# Mutating a nanobody against an Azospirillum TetR family regulator

The target, a TetR family transcriptional regulator from Azospirillum: MENSVRSERTRNAVLQAALTIIARDGPGRLTLDAIVKESGMSKGALLHHFRNKSAVLAALLAFQTEQFEEASRHFLAEHENALAYPQLAAQIDTLRQTLTRQRAIAFAVFAVVADNPDLLSSAREHSAGTVAKMKAEATDPDLALLRWAAARGLAVTELLGMCPLSQEDRDRLFDRLFDDDRWTGCQSSTL

The starting nanobody, numbered sequentially along its chain: QVQLQESGGGLVQAGGSLRLSCAASGTIGSVGYMGWYRQAPGKEREFVATITRGGRTNYADSVKGRFTISRDNAKNTVYLQMNSLKPEDTAVYYCAVIRLSGGPKTYWGQGTQVTVSS

This is the structural model for those sequences.
Amino acid sequence: MENSVRSERTRNAVLQAALTIIARDGPGRLTLDAIVKESGMSKGALLHHFRNKSAVLAALLAFQTEQFEEASRHFLAEHENALAYPQLAAQIDTLRQTLTRQRAIAFAVFAVVADNPDLLSSAREHSAGTVAKMKAEATDPDLALLRWAAARGLAVTELLGMCPLSQEDRDRLFDRLFDDDRWTGCQSSTL
Amino acid sequence: QVQLQESGGGLVQAGGSLRLSCAASGTIGSVGYMGWYRQAPGKEREFVATITRGGRTNYADSVKGRFTISRDNAKNTVYLQMNSLKPEDTAVYYCAVIRLSGGPKTYWGQGTQVTVSS
Repeated sequence: MENSVRSERTRNAVLQAALTIIARDGPGRLTLDAIVKESGMSKGALLHHFRNKSAVLAALLAFQTEQFEEASRHFLAEHENALAYPQLAAQIDTLRQTLTRQRAIAFAVFAVVADNPDLLSSAREHSAGTVAKMKAEATDPDLALLRWAAARGLAVTELLGMCPLSQEDRDRLFDRLFDDDRWTGCQSSTL
Repeated sequence: QVQLQESGGGLVQAGGSLRLSCAASGTIGSVGYMGWYRQAPGKEREFVATITRGGRTNYADSVKGRFTISRDNAKNTVYLQMNSLKPEDTAVYYCAVIRLSGGPKTYWGQGTQVTVSS
């Protein structure tokens, strides 16, 4: 019990050090030695938890997935009963929120792709579960998926630094993507 | 910066009716959803009804057919007509407004007491 609490604290310290290094110096500067310097732990303690850089990146991806799921669960706890399509709304709002927390997590995903893209399969499986929920609640599943894909495109392109849109444009588009009333086709024939 | 003022609560006998209203003021911007929640003593706050700017409604199963939500967009006011009231409807009723601009944010009123006597 005390050993597992100390072990979890050590893992969390490693992940926070890694995120700090990625945010400050970029993902190319992430090394086990940099983590040792940033966290102040011994190299032996680090290696007990993470055999190599790939293991740290896998844990960062798992951490990012959990942060996204927590934000989505928080949205659902607050709004679920008030909305016609709560799963879609949670995805759109959570994607919007990533624009405020962004760089280290996005760069960690890039580091995973460069290092070991097979680690992305777990994230795809989590996304597939979310897609299934959005389709099940929607009266027009294809329209729900188009709205979701547009929100995802806005978020990802901005996090990559590739989005040519102003912040005002992005805010307006997210407001529109979120607002069910702007998508009357989702309501079958009512116009 | 959104202020909500509920009115219309009170004491009523079972089978009776009440009409709640809630006016939103301040820096409102684009008000998306307006609605009602309630909280009975010792229980969690629960969803009652919502209405969008376009008039789409959603109701908790426990109030369907008895409660009707409506809104006046020009006055930024939402109404809850409560018919066939039961003692289990006794609660503090809270107005909620979800402003959409810049991400959804919920604003709450101070609540109005509804008491249904048997």

The site was largely helical and joined two stretches of the target. One ran from F75 to A84, and the other held F178 among the acidic D175, D179, D180 and D181. The nanobody's CDR2 met A82 and D181, Y33 of CDR1 touched L83 and D180, and CDR3 lay against F75, H79, D93 and F178. All structures and binding outcomes here were computed, and none was measured.

## Y33D and I98V

Together, Y33D and I98V were predicted to weaken binding greatly. The binder's Y33 had rested against the target's L83 and hydrogen-bonded to D180, while I98 had touched H79. The variant could not be placed reliably and was dropped. Losing a ring and putting a carboxylate near D180 could both be costly, but the shorter valine may have contributed too.

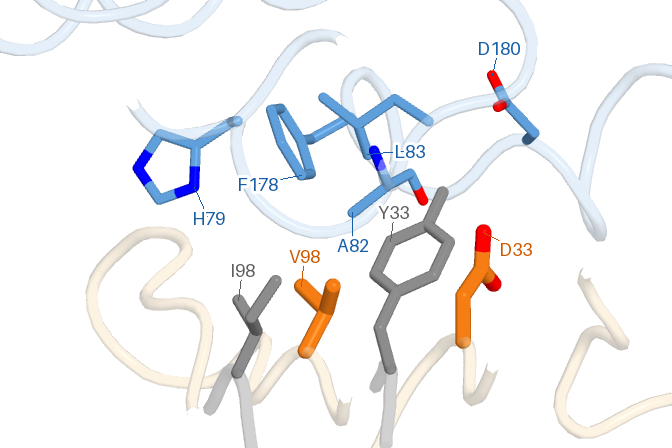
Y33D and I98V near H79, L83 and D180, with old side chains gray, new ones orange and target residues blue. Only one of the repeated predictions is pictured each time, with dashes for its possible hydrogen bonds; the text goes by what most predictions agree on, which may be fewer bonds.

## T50I

T50I left predicted binding about where it was. Isoleucine sat against the target's A82 as threonine had, so the extra hydrocarbon found no new partner. Elsewhere, the binder's R53 lost its salt bridge to D179. The starting design remained the current lead.

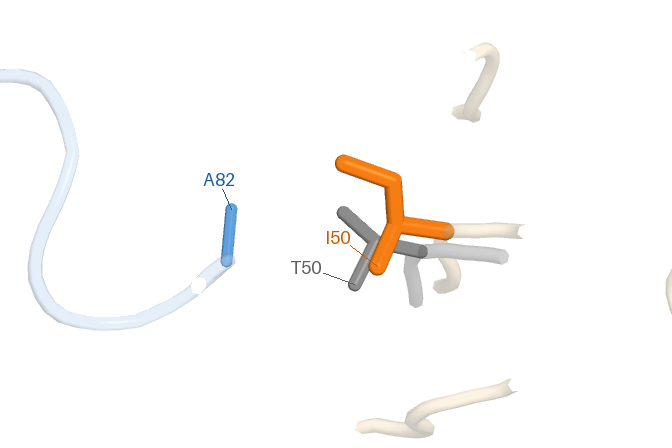
T50I beside the target's A82.

## R53G

Predicted binding hardly changed with R53G, which was not kept. The CDR2 arginine had paired with the target's D179, whereas glycine only grazed D181. That salt bridge seemed dispensable, as ion pairs often are when water competes for both partners.

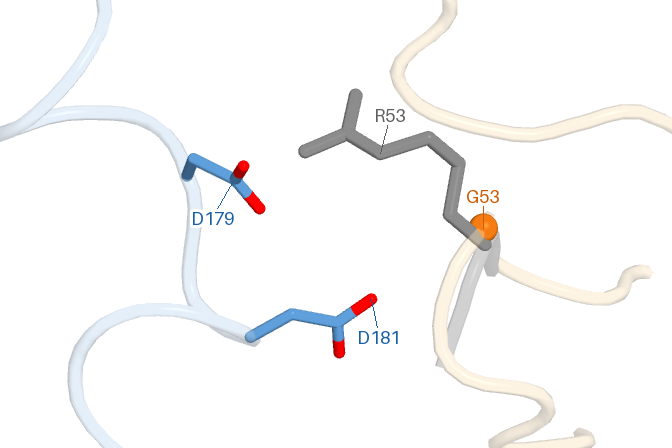
R53G with the target's D179 and D181.

## Y33M

Y33M was predicted to weaken binding and was set aside. No dependable pose emerged, leaving methionine's contacts unknown. This mutation added no charge, so the result suggested that tyrosine itself mattered, through its flat ring against the target's L83, its hydrogen bond to D180, or both.

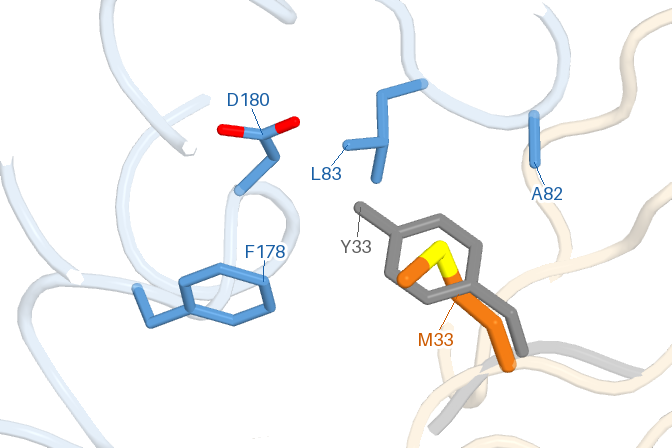
Y33M near the target's A82, L83, F178 and D180.

## G54N

G54N was predicted to strengthen binding and became the current lead. In CDR2, glycine had offered only a backbone hydrogen bond to the target's D181. Asparagine preserved that bond, lay against D181 and also hydrogen-bonded to its backbone. A neutral amide plausibly suited this spot because it could add polar contact without repelling the aspartate.

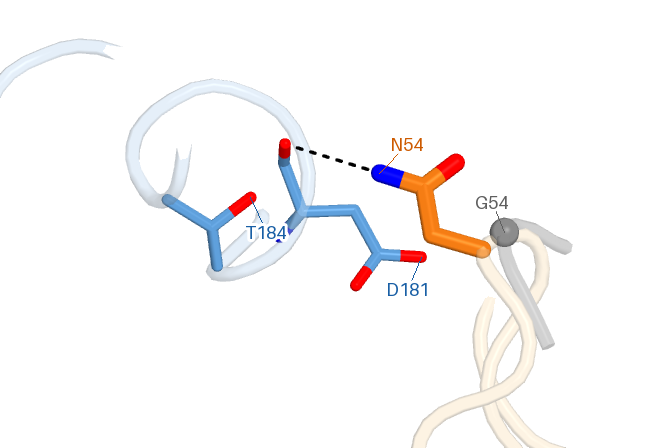
G54N with the target's D181 and T184.

## N54D and G102A

Combining N54D with G102A weakened predicted binding sharply, and the lead kept N54 and G102. The asparagine's bonds to the target's D181 and the glycine's backbone bond to D175 gave way to a complex too uncertain to interpret. Aspartate might have repelled D181, or alanine might have strained a CDR3 turn, but this variant could not separate those explanations.

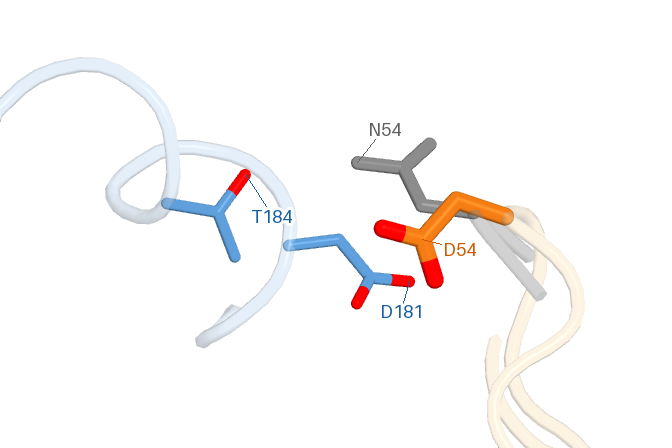
N54D near the target's D181 and T184.

## T52S and N58M

With T52S and N58M, binding was predicted to strengthen, and both CDR2 mutations were carried forward. Serine retained threonine's hydrogen bond to the target's D181. Methionine gave up asparagine's bond to the N81 backbone and only brushed N81, A82 and L83. A flexible nonpolar chain may have suited that alanine and leucine surface, although such light contacts did not clearly explain the gain or say which mutation produced it.

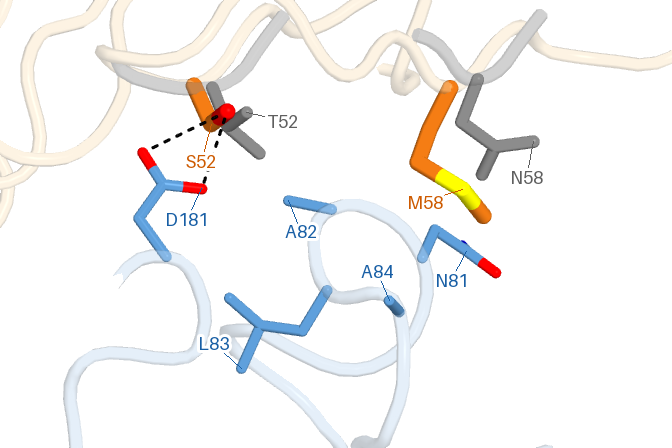
T52S and N58M with the target's N81, A82, L83 and D181.

## R56I

R56I also strengthened predicted binding, giving a new lead. The binder's R56, by then salt-bridged to the target's D181, was replaced by an isoleucine that settled against T184. Meanwhile the binder's R53 took up the pairing with D181, and M58 closed onto L83. The gain may therefore have come from a compact hydrophobic contact and better seating of its neighbors, with the lost charge pair made up nearby.

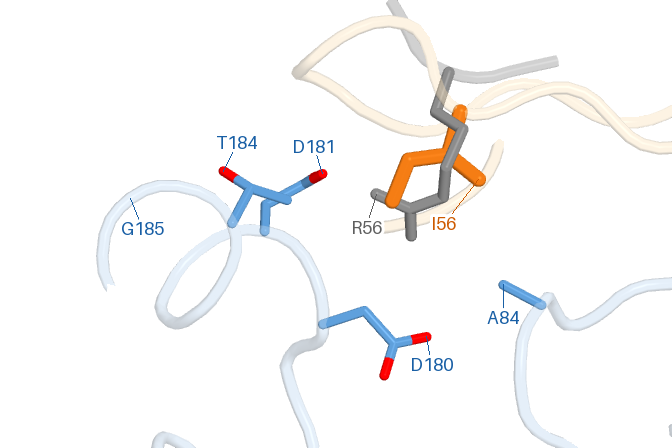
R56I among the target's D180, D181 and T184.

## T50I, N54E and P104K

The combination of T50I, N54E and P104K was predicted to weaken binding severely and was discarded. In the current lead, T50 hydrogen-bonded to the backbone of the target's A82, N54 engaged D181 and T184, and P104 lay against D93 and F178. No trustworthy pose showed what replaced these contacts. T50I had been tolerated earlier, which cast more suspicion on glutamate beside D181 or lysine against an aromatic surface.

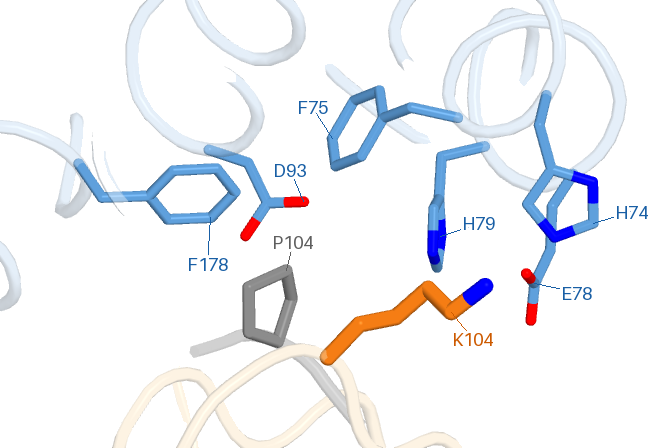
P104K, laid onto the earlier design's pose, near the target's F75, H79, D93 and F178.

## L100V

L100V made no appreciable difference to predicted binding, so leucine stayed. Both side chains at this CDR3 position contacted the target's F178 and D179. A smaller branched hydrophobe apparently covered enough of the same surface.

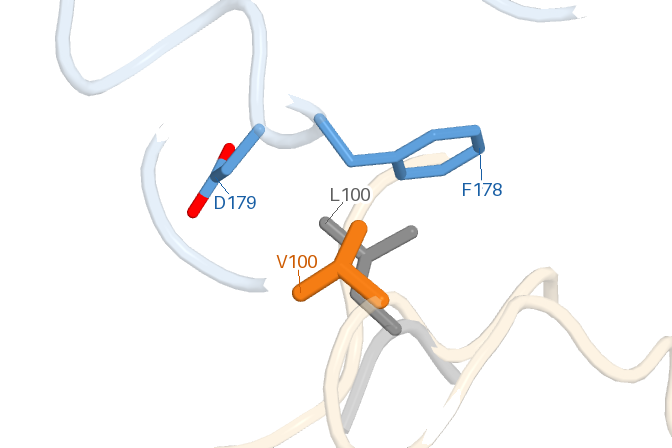
L100V against the target's F178 and D179.

## N54S

N54S was about neutral for predicted binding and was not adopted. Serine kept the backbone hydrogen bond to the target's D181 and bonded to that residue through its hydroxyl, while asparagine's links to T184 and the D181 backbone disappeared. In this setting, a small hydroxyl seemed to serve as well as the amide.

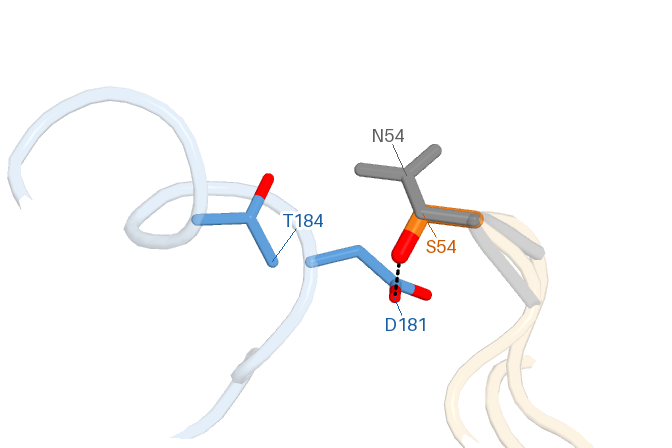
N54S with the target's D181 and T184.

## N54K and I56R

Pairing N54K with I56R was predicted to weaken binding, and the current lead stood. Lysine kept asparagine's contacts with the target's D181, but formed no salt bridge and lost the bond to T184. Arginine lay against A84 instead of isoleucine's partner, T184. The binder's R53 also left D181, and M58 left L83. This undid the contacts gained with R56I, making the reversion a likely contributor, though lysine was never tested alone.

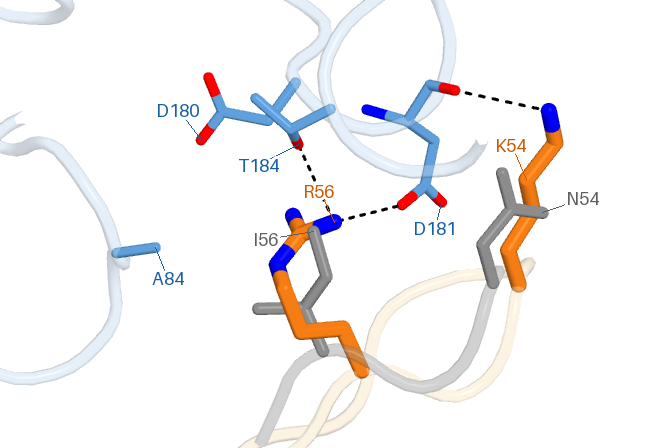
N54K and I56R near the target's A84, D181 and T184.

## G32N, N54G and P104V

G32N, N54G and P104V together were predicted to strengthen binding, and all entered the lead. In CDR1, G32 had only skimmed the target's D181, and asparagine made no lasting contact. Glycine at 54 kept just the backbone bond to D181. Valine at 104 retained proline's contacts with D93 and F178 and also reached F75 and H79.

Elsewhere, the binder's V31 met F178 and D179 and I56 met D180, while R53 lost its salt bridges to D179 and D181. Fuller coverage of the target's aromatic residues was a plausible source of the gain, but no single mutation could be credited.

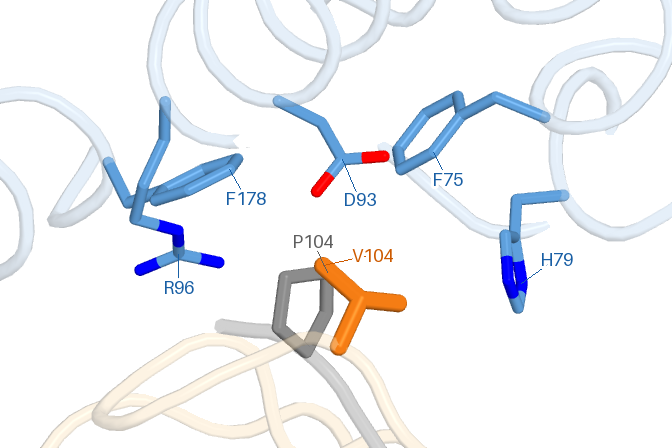
P104V among the target's F75, H79, D93 and F178.

## T50S

Predicted binding was essentially unchanged by T50S, and threonine was retained. Serine likewise touched the target's A82 and hydrogen-bonded to its backbone, although the binder's M58 slipped away from A82. Threonine's methyl group appeared to matter little.

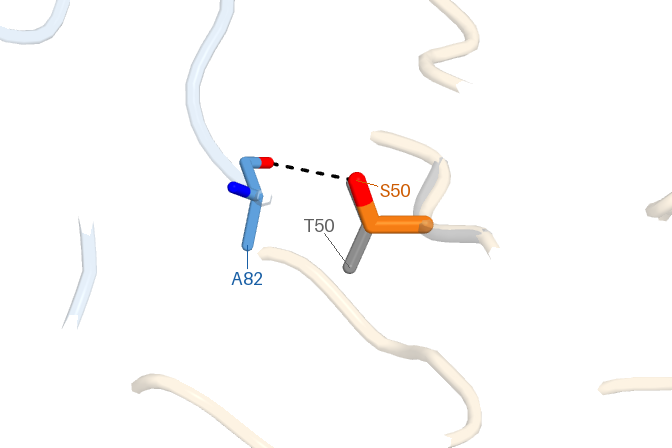
T50S beside the target's A82.

## G54D

G54D neither strengthened nor weakened predicted binding noticeably, and was not kept. The backbone bond to the target's D181 survived, and aspartate lay against that residue despite their shared negative charge. The binder's I98 lost touch with H79. This tolerance pointed toward G102A in the earlier loss with N54D, though the surrounding sequence had since changed.

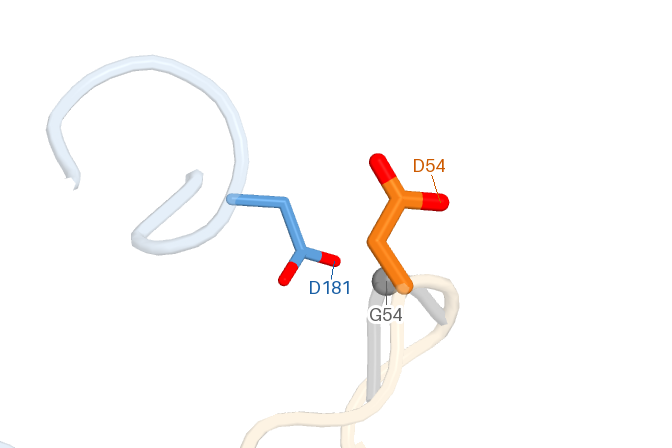
G54D next to the target's D181.

## M58N, L100I and V104L

Binding was predicted to weaken with M58N, L100I and V104L, so none was retained. Methionine had spread across the target's A82, L83 and A84, whereas asparagine only hydrogen-bonded to the A82 backbone. Isoleucine at 100 kept F178 but lost the backbone bond to R96. Leucine at 104 kept F75, H79 and F178 but lost D93.

The binder's V31 also left F178, I98 left H79, and Y33 lost a bond to the A84 backbone. The fit seemed to loosen broadly, with no one mutation clearly responsible.

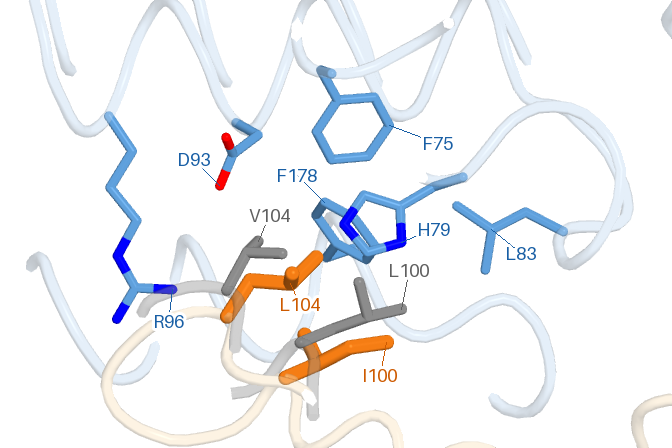
L100I and V104L near the target's F75, H79, D93, R96 and F178.

## Y33W

Y33W left predicted binding roughly level, and tyrosine stayed. Tryptophan lay against the target's L83 and A84 but lacked tyrosine's hydrogen bonds to D180 and the A84 backbone. Set beside the earlier methionine result, this suggested that an aromatic ring mattered more than the hydroxyl, or that the larger ring compensated for the lost bonds.

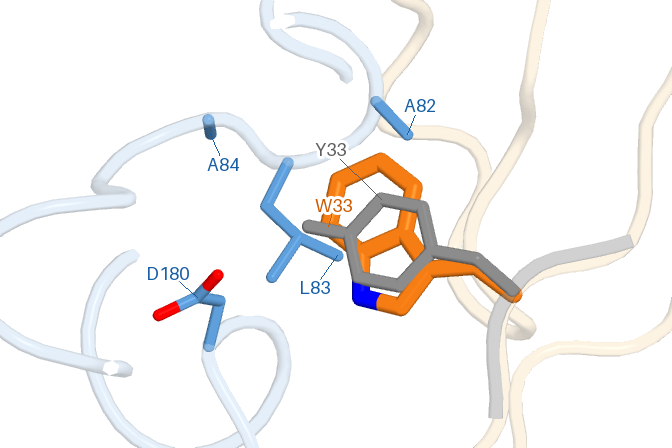
Y33W with the target's L83, A84 and D180.

## What this target wants from a binder

The best design overall carried G32N, T52S, R56I, N58M and P104V. It was predicted to bind far more strongly than the starting nanobody, with a confidently modelled interface.

Its sequence: QVQLQESGGGLVQAGGSLRLSCAASGTIGSVNYMGWYRQAPGKEREFVATISRGGITMYADSVKGRFTISRDNAKNTVYLQMNSLKPEDTAVYYCAVIRLSGGVKTYWGQGTQVTVSS

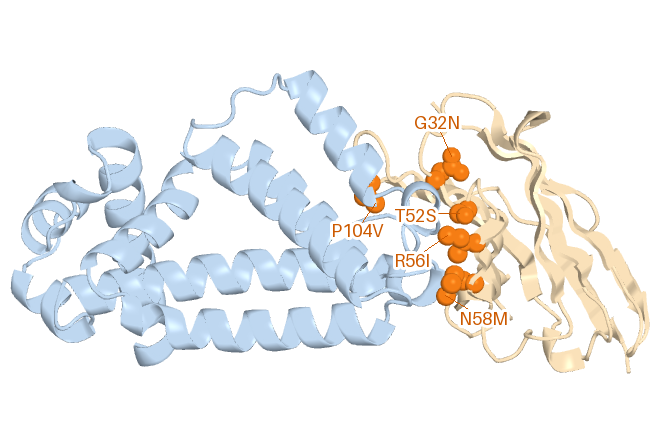
The final complex, with the target pale blue, the binder pale orange and side chains that differ from the start as orange spheres.

The predictions favored an aromatic residue at binder position 33 against the target's L83, and isoleucine over arginine at 56, near D180 and D181. They also favored designs with methionine at 58 across A82 to A84 and valine at 104 among F75, H79 and F178, although both arrived with other mutations. Leucine or valine at 100 served to cover F178, with V31 alongside and I98 against H79.

Polar recognition relied on a small hydroxyl at 52 and the CDR2 backbone to hold D181, and on the backbone of G102 and L100 to hold D175 and R96. Positions 50, 53 and 54 tolerated several side chains, and the final interface had no salt bridges despite the acidic site.

The predictions argued against giving up the ring at 33 or adding positive charge at 54 and 56 together simply to match the target's aspartates. Alanine at 102 and lysine at 104 also warranted caution, though each appeared only in combinations where the cause of the loss remained uncertain.